Tuning a minibinder against elongation factor 1 epsilon-1

The surface this binder covered on eukaryotic translation elongation factor 1 epsilon-1 was a patchwork of helix and loop. A helix bearing an arginine and a pair of histidines ran through it, while the surrounding loops and the C-terminal tail offered tyrosine rings, a valine and scattered charges. All structures and changes in binding described here were predicted by computation, and none was measured.

The target sequence: MAAAAELSLLEKSLGLSKGNKYSAQGERQIPVLQTNNGPSLTGLTTIAAHLVKQANKEYLLGSTAEEKAIYRVTQIDGHSSKNDIHTLLKDLNSYLEDKVSLTGYNFTLADILLYYGLHRFIVDLTVQEKEKYLNVSRWFCHIQHYPGIRQHLSSVVFIKNRLYTNSH

The starting minibinder, 85 residues long: MSEEVKPLVRMIMTFREAKKAAEEEGDKEALEAARELESWGVKKFFKRYGVKKKHWKRLRKIVEEEGLSGEELFEKLDKEFEKIR

The two are predicted to dock like this:
Amino acid sequence: MAAAAELSLLEKSLGLSKGNKYSAQGERQIPVLQTNNGPSLTGLTTIAAHLVKQANKEYLLGSTAEEKAIYRVTQIDGHSSKNDIHTLLKDLNSYLEDKVSLTGYNFTLADILLYYGLHRFIVDLTVQEKEKYLNVSRWFCHIQHYPGIRQHLSSVVFIKNRLYTNSH
Amino acid sequence: MSEEVKPLVRMIMTFREAKKAAEEEGDKEALEAARELESWGVKKFFKRYGVKKKHWKRLRKIVEEEGLSGEELFEKLDKEFEKIR
């Protein structure tokens, strides 16, 4: 998904009524947001944090310094290959073994951005791959049902009786 | 123990928002998903902080008590966790 499309989804999920125009910079198509009276903002996470503040939802950035660092390191390059993604999914799956969200317990901007970045890959997973990445599946299922997040994106089907089997 | 109770309360209040939104939309799938993940997350919290299973039913009853503010929920849970130590 192109970064401008992810930012447009984020704007709507935050309840922002005014759409921004985004340009792209370089071969990697890094998003840029021009401001009238200040420096331009470059990069998905920089712009996303700006939008969160603009919406008066700064709590989505996290409460501690550790939580605030999470959204800055959790993004998917729009040019990532499917082979590269399975390495990421393996690592993410291990990370989420005991977590409700990327910060552990709290829903944040990191969850929103990673959901949008992963959607095109998760939608194509087989049943066996969803089971292999069970913790990612549990996390993704939650985020896609969170109000205002999925919007026009397709819902991904999971076999829900498996998602919570390690709660004992 | 106060530091550990705070993220639990924040998680519970976040799930209350998700459940309320799902109910208002009539979205039974989203409501079920929020309930299942909340229950799972609470159990993971109890295991991580060494809460013995004999206390789980009582603590879950407090977690599930509707009408408590975030402050009231924190106070009840903090009090119970002090007793368990």
């Amino acid at each position: 998904m192109a970064a401008a499309a992810e930012l447009s989804l984020l704007e709507k999920s935050l309840g922002l009524s005014k759409g921004n125009k985004y340009s792209a910079q370089g071969e990697r198509q890094i998003p840029v947001l021009q401001t009238n009276n200040g420096p331009s903002l470059t990069g998905l996470t920089t712009i996303a944090a700006h939008l969160v503040k603009q919406a008066n939802k700064e709590y989505l950035l996290g409460s501690t310094a550790e939580e605030k660092a999470i959204y800055r390191v959790t993004q998917i390059d729009g040019h990532s290959s499917k082979n590269d993604i399975h390495t990421l999914l393996k690592d993410l799956n291990s990370y989420l073994e005991d977590k409700v969200s990327l910060t552990g317990y709290n829903f944040t901007l990191a969850d929103i951005l990673l959901y949008y970045g992963l959607h095109r890959f998760i939608v194509d997973l087989t049943v066996q791959e969803k089971e292999k990445y069970l913790n990612v599946s549990r996390w993704f299922c939650h985020i896609q049902h969170y109000p205002g997040i999925r919007q026009h994106l397709s819902s991904v089907v999971f076999i829900k009786n498996r998602l919570y089997t390690n709660s004992h | 123990m106060s530091e550990e109770v705070k993220p639990l309360v924040r998680m519970i209040m976040t799930f209350r928002e998700a459940k309320k939104a799902a109910e208002e939309e009539g979205d039974k799938e989203a409501l079920e998903a929020a309930r299942e993940l909340e229950s799972w997350g609470v159990k993971k919290f109890f295991k991580r902080y060494g809460v013995k299973k004999k206390h789980w039913k009582r603590l879950r009853k407090i977690v599930e008590e509707e009408g408590l503010s975030g402050e009231e929920l924190f106070e009840k849970l903090d009090k119970e966790f002090e007793k368990i130590r």

The binder met this surface with two helices. From helix 1, Met11 and Phe15 lay against the target's Val100, while Thr14 and Ala18 rested on its Tyr146. From helix 2, Leu37 and Trp40 both reached the target's Val100, Arg138 and Tyr164. Each mutant was made from the working design, the best binder up to that point, and every mutation named below belongs to the binder.

Leu37Tyr + Trp40Asp was predicted to diminish binding greatly. The original side chains had together covered a patch including the target's Val100, Arg138, His142 and Tyr164, but the mutant could not be placed reliably on the target. A bulkier ring at 37 may have crowded the site, or a small acid at 40 may have left it uncovered. The paired change could not separate these possibilities.

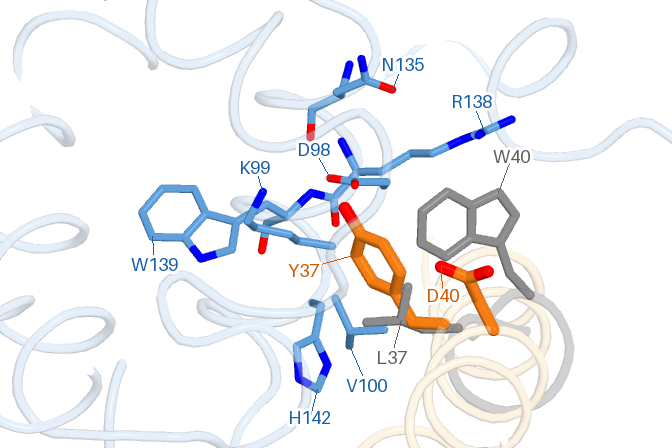
Leu37Tyr + Trp40Asp, with old side chains in gray, new ones in orange, and target residues including Val100, Arg138 and His142 in blue. In every panel, a dashed line is a polar contact in that particular model; only those that persist from model to model count as bonds in the text.

For Glu29Lys, predicted affinity was lower. On helix 2, Glu29 had only grazed the target's His145 and Lys160, and the mutant gave no trustworthy bound arrangement. Repulsion between the new lysine and the target's Lys160 was a plausible cause.

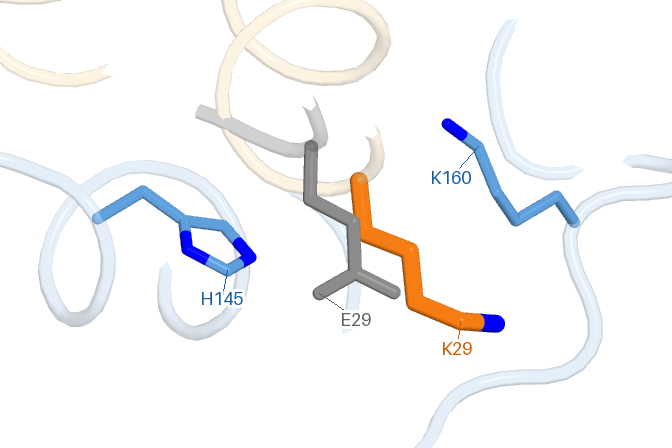
Glu29Lys beside the target's His145 and Lys160.

Glu17Lys, the same charge reversal on helix 1, was expected to be a weaker binder. The glutamate had brushed the target's Tyr146, and the lysine brushed both Tyr146 and Pro147. Such faint contacts did not explain the loss.

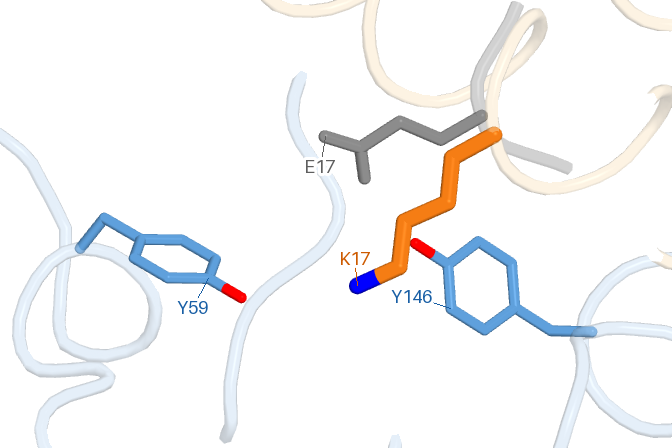
Glu17Lys with the target's Tyr59 and Tyr146.

Lys44Ala left predicted binding about the same. This helix 2 lysine had formed a salt bridge with the target's Glu97 and a hydrogen bond to the backbone of its Asn166, whereas alanine only skimmed the target's Asp98 and Tyr105. Those polar links apparently added little, as often happens where water competes for them.

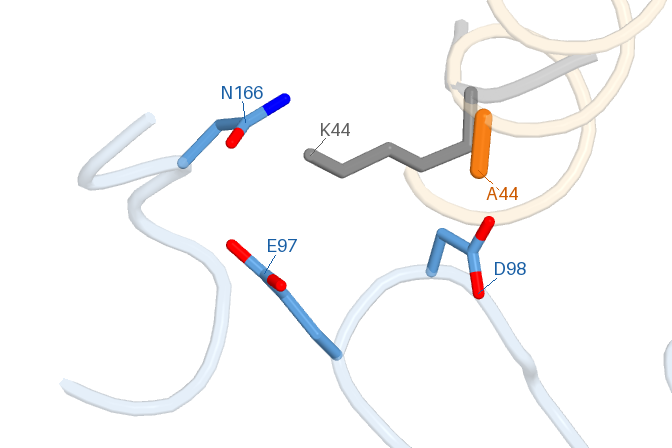
Lys44Ala near the target's Glu97, Asp98 and Asn166.

Ala30Asn + Lys43Ser, both on helix 2, was predicted to destabilize the complex severely. Ala30 had sat against the target's His145, and Lys43 had lightly touched its Ser167. The larger, polar asparagine may have fitted poorly, but without a dependable model of the mutant complex, neither mutation could be singled out. The starting sequence remained the working design.

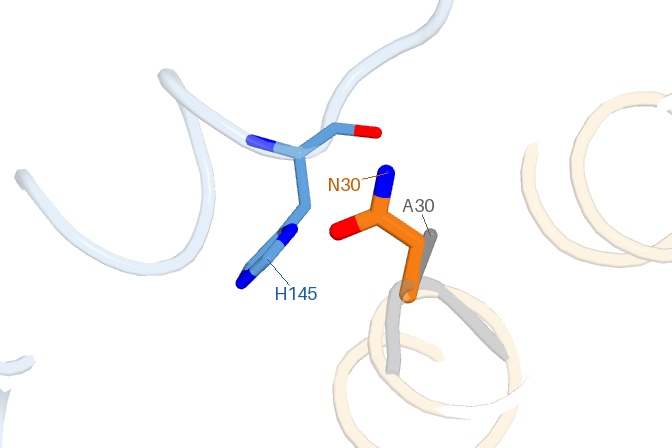
Ala30Asn, laid onto the earlier design's pose, next to the target's His145.

Pro7Gln + Leu37His was predicted to boost binding greatly. On helix 1, Pro7 had scarcely met the target's Tyr105 and Asn106, while glutamine hydrogen-bonded to its Glu67. His37 kept leucine's packing against the target's Arg138, His142 and Tyr164, and added hydrogen bonds to Tyr164 and the Val100 backbone. Meanwhile, the binder's Lys47 let go of the target's tail.

Histidine can both pack and hydrogen-bond, which may suit this partly polar site, and replacing proline may also have steadied helix 1. Neither mutation was tested alone, so the credit belonged to the pair. Both were carried forward in the new working design.

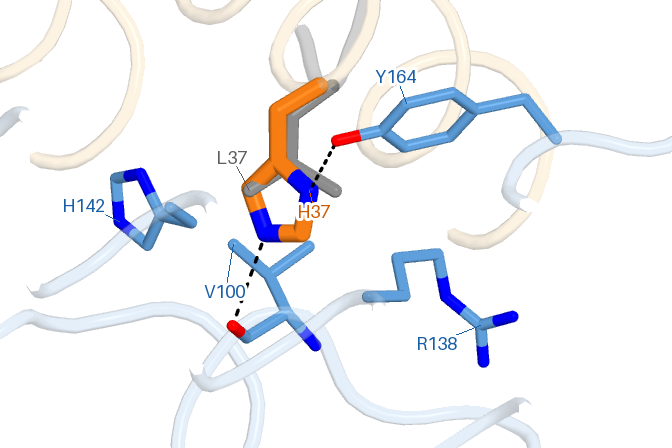
Leu37His among the target's Val100, Arg138, His142 and Tyr164.

With Trp40Leu, predicted affinity was much lower. Tryptophan had spanned the target's Asp98, Lys99, Val100, Arg138 and Tyr164, of which leucine retained only Arg138. The binder's Met11 and Phe15 also lost their hold on the target's Val100, and new contacts from its own His37 and Lys44 did not compensate. The broad indole ring seemed to help seat both helices.

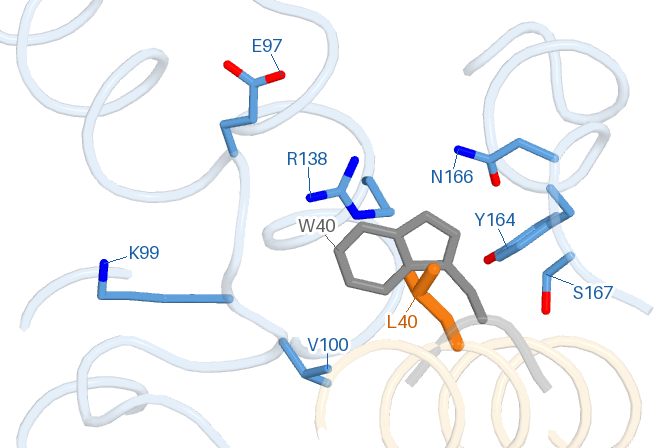
Trp40Leu with target residues including Lys99, Val100, Arg138 and Tyr164.

Ala30Asn + Trp40Phe was expected to bind more weakly. Phenylalanine kept most of tryptophan's target partners, trading Lys99 for Ser167. Asn30 still lay against the target's His145, but the binder's Glu29 and Ala33 no longer did. The smaller ring, the disturbance around position 30, or both could have been responsible.

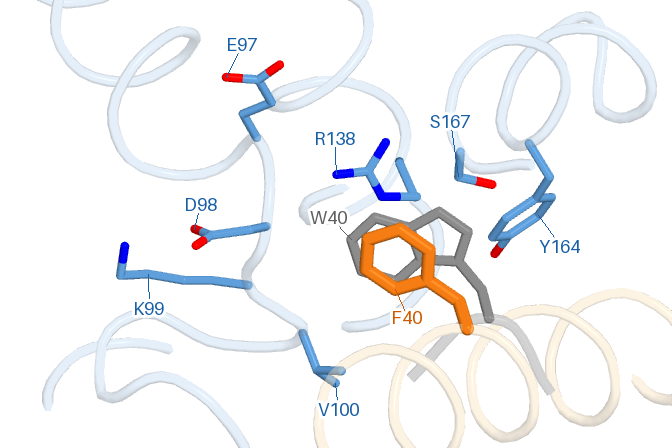
Trp40Phe with target residues including Asp98, Val100, Arg138 and Tyr164.

Arg10Met made no clear difference to predicted affinity. On helix 1, arginine had hydrogen-bonded to the target's Ser63 and leaned on its Asn106. Methionine preserved only the packing, suggesting that the hydrogen bond was dispensable. The working design kept Arg10.

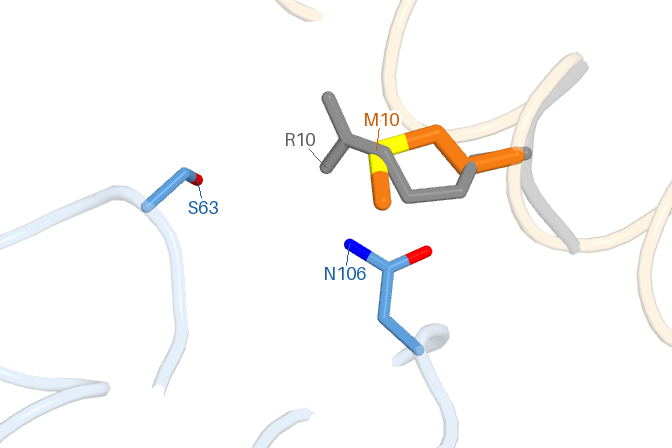
Arg10Met beside the target's Ser63 and Asn106.

Ala30Gly was predicted to leave the complex about as stable as before. Removing the methyl group loosened the contact with the target's His145, which the binder's Glu29 also left, while the binder's Tyr49 gained packing on the target's Tyr105. Either these shifts balanced or each mattered little, and Ala30 stayed.

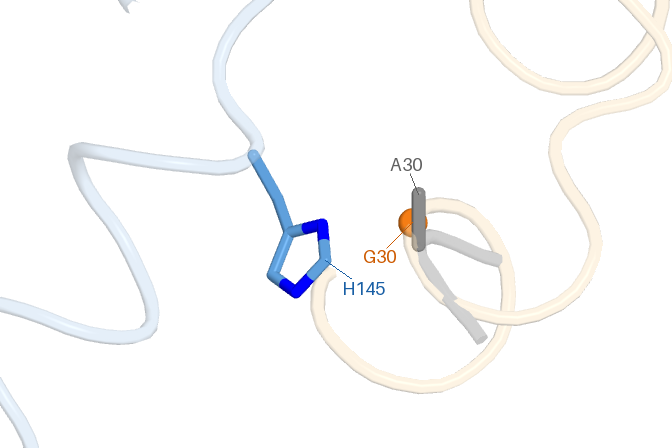
Ala30Gly next to the target's His145.

Phe15Thr was predicted to diminish binding sharply. Phenylalanine had reached from helix 1 to the target's Val100 and His142, but threonine made no lasting contact. The effects spread to helix 2: despite some new contacts there, His37 lost its hydrogen bond to the target's Val100 backbone and its packing on Arg138, and Trp40 parted from the target's Asp98. A short polar side chain probably left a hollow where the ring had been.

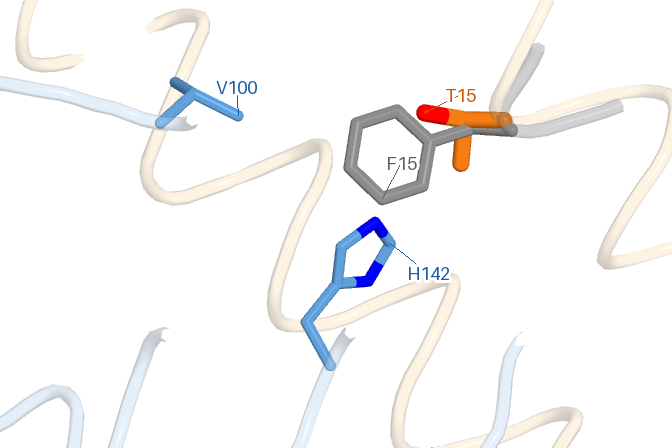
Phe15Thr with the target's Val100 and His142.

Predicted affinity was lower for Lys44Gly + Phe45Leu. In this working design, Lys44 only brushed the target's Glu97, Asp98 and Tyr105, and glycine just reached its His168. Leucine kept phenylalanine's contact with the target's Tyr105, while the binder's Trp40 picked up contacts with the target's tail. Little direct packing was lost, so the cost may have come from glycine's tendency to loosen a helix, though this pair alone could not establish that.

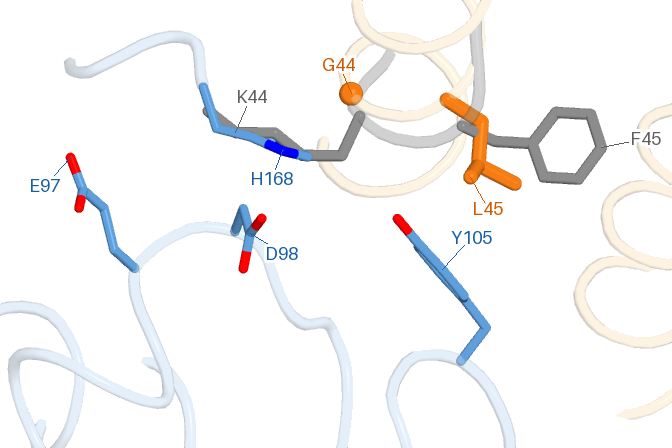
Lys44Gly + Phe45Leu near the target's Glu97, Asp98, Tyr105 and His168.

Ala18Arg was predicted to stabilize the complex. Alanine had rested on the target's Tyr146 and Pro147. Arginine maintained that packing and extended from helix 1 to hydrogen-bond with both the side chain and backbone of the target's His142. Its long hydrocarbon stem and polar tip seemed well matched to a ring-lined surface with hydrogen-bond acceptors nearby. Arg18 joined the working design.

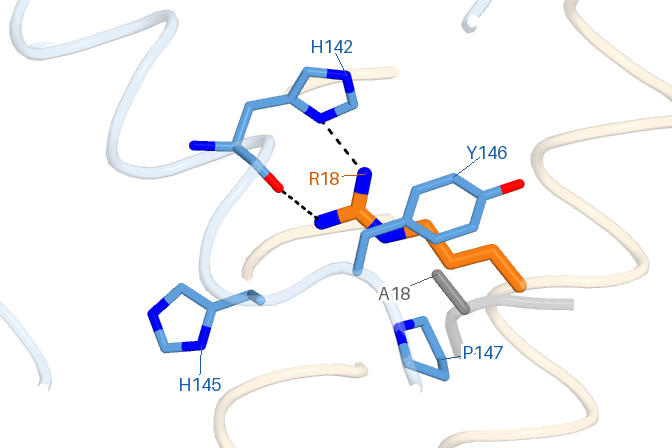
Ala18Arg among the target's His142, His145, Tyr146 and Pro147.

Ala33His was expected to be a stronger binder. On helix 2, alanine had contacted only the target's His145. Histidine instead settled against the target's Cys141, Lys160 and Tyr164, forming hydrogen bonds to Tyr164 and the Phe158 backbone.

There were trades elsewhere. The binder's Glu29 lost a salt bridge with the target's Lys160, and the binder's Arg18 gave up its backbone hydrogen bond while gaining packing. Reaching the target's C-terminal loop apparently outweighed the losses, and His33 was carried forward.

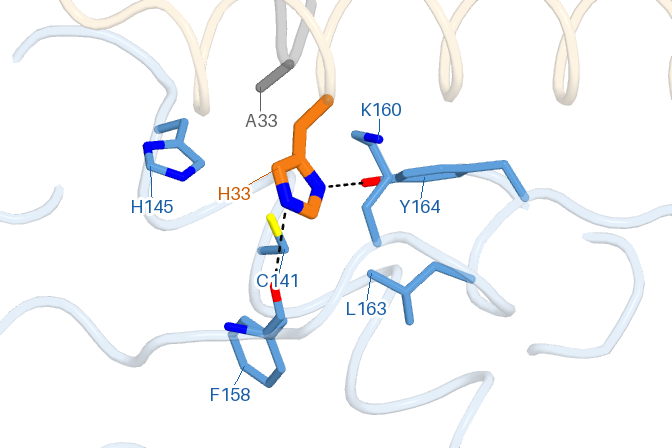
Ala33His with target residues including Cys141, Phe158, Lys160 and Tyr164.

Thr14Tyr was predicted to destabilize the complex greatly. Threonine had touched the target's Tyr146, and tyrosine added packing on its Phe107 and His142, plus a hydrogen bond to His142. Along helix 1, however, Gln7 lost its hydrogen bond to the target's Glu67, and Arg10 and Glu17 came away from the target's Asn106 and Tyr146, respectively. The large ring may have wedged the helix out of position, so that a better-connected residue made a poorer overall fit.

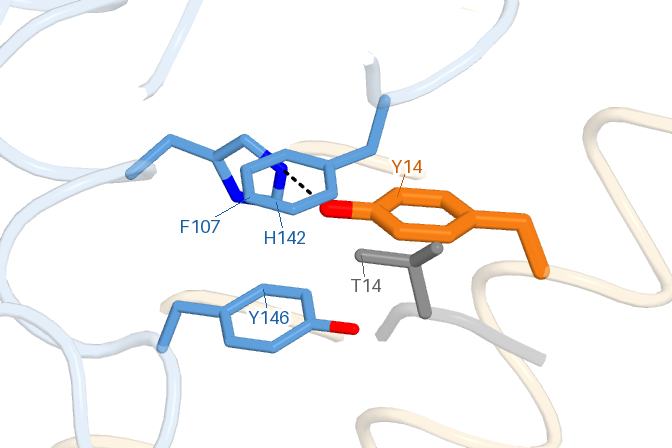
Thr14Tyr beside the target's Phe107, His142 and Tyr146.

With Lys43Glu, predicted binding was essentially unchanged. Lysine had lain against Asn166 in the target's tail, and glutamate found no persistent partner. Tolerance of both a charge reversal and a lost contact suggested a peripheral role for this position. The mutation was not kept.

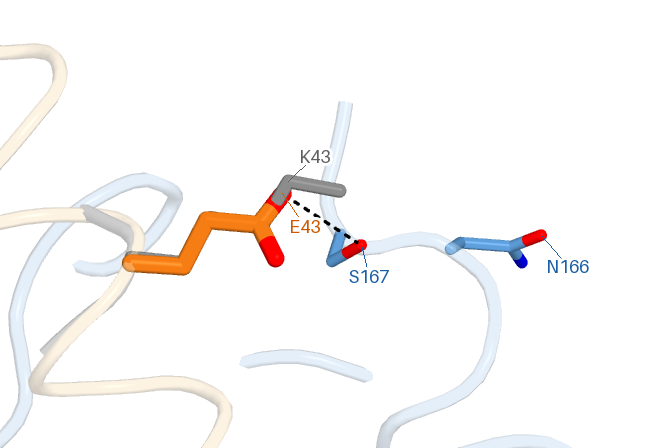
Lys43Glu near the target's Asn166 and Ser167.

Phe45Leu on its own was expected to bind about as well as the working design. Leucine took over the packing on the target's Tyr105, although some contacts elsewhere slipped, including the bond between the binder's Gln7 and the target's Glu67. An aromatic ring seemed unnecessary here. That pointed toward glycine as the liability in Lys44Gly + Phe45Leu, with the caveat that the working design had since changed. Phe45 was retained.

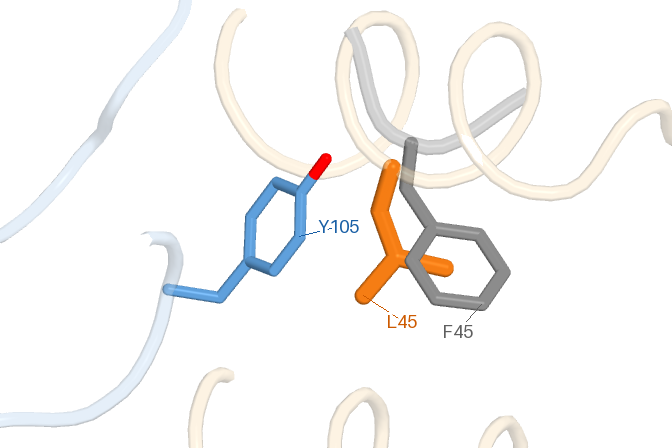
Phe45Leu against the target's Tyr105.

The best design overall carried Pro7Gln + Ala18Arg + Ala33His + Leu37His. Its predicted affinity was much higher than that of the starting binder, and its interface was modelled with confidence.

The final sequence: MSEEVKQLVRMIMTFRERKKAAEEEGDKEALEHAREHESWGVKKFFKRYGVKKKHWKRLRKIVEEEGLSGEELFEKLDKEFEKIR

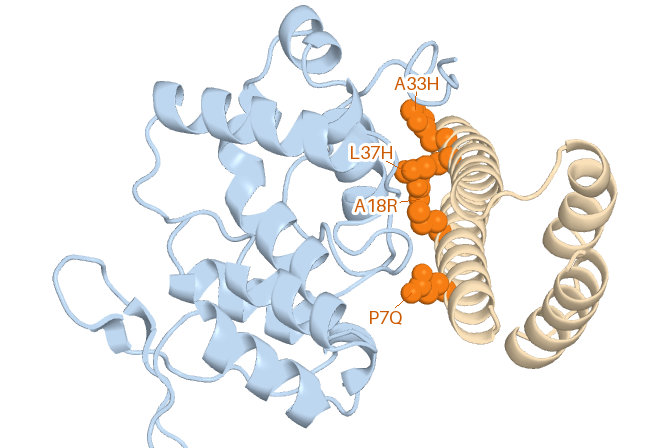
The whole final complex, with the target in pale blue, the binder in pale orange, and side chains that differ from the start as orange spheres.

Taken together, the predictions favored a binder with large aromatic side chains over the target's Val100: Phe15 from helix 1 and Trp40 from helix 2. Around that core, they favored residues able to both pack and hydrogen-bond, with arginine at binder position 18 reaching the target's His142 and histidine at 33 reaching its Phe158 and Tyr164. The binder's Gln7 and His37 were favored as a pair, though in the final model His37 retained only packing contacts.

The predictions tolerated methionine at binder position 10, glycine at 30, glutamate at 43, alanine at 44 and leucine at 45. They argued against shrinking the aromatic anchors, putting a bulky ring in place of Thr14, or switching Glu17 or Glu29 to lysine. Asparagine at 30 and glycine at 44 also looked best avoided, although each was seen only alongside another mutation.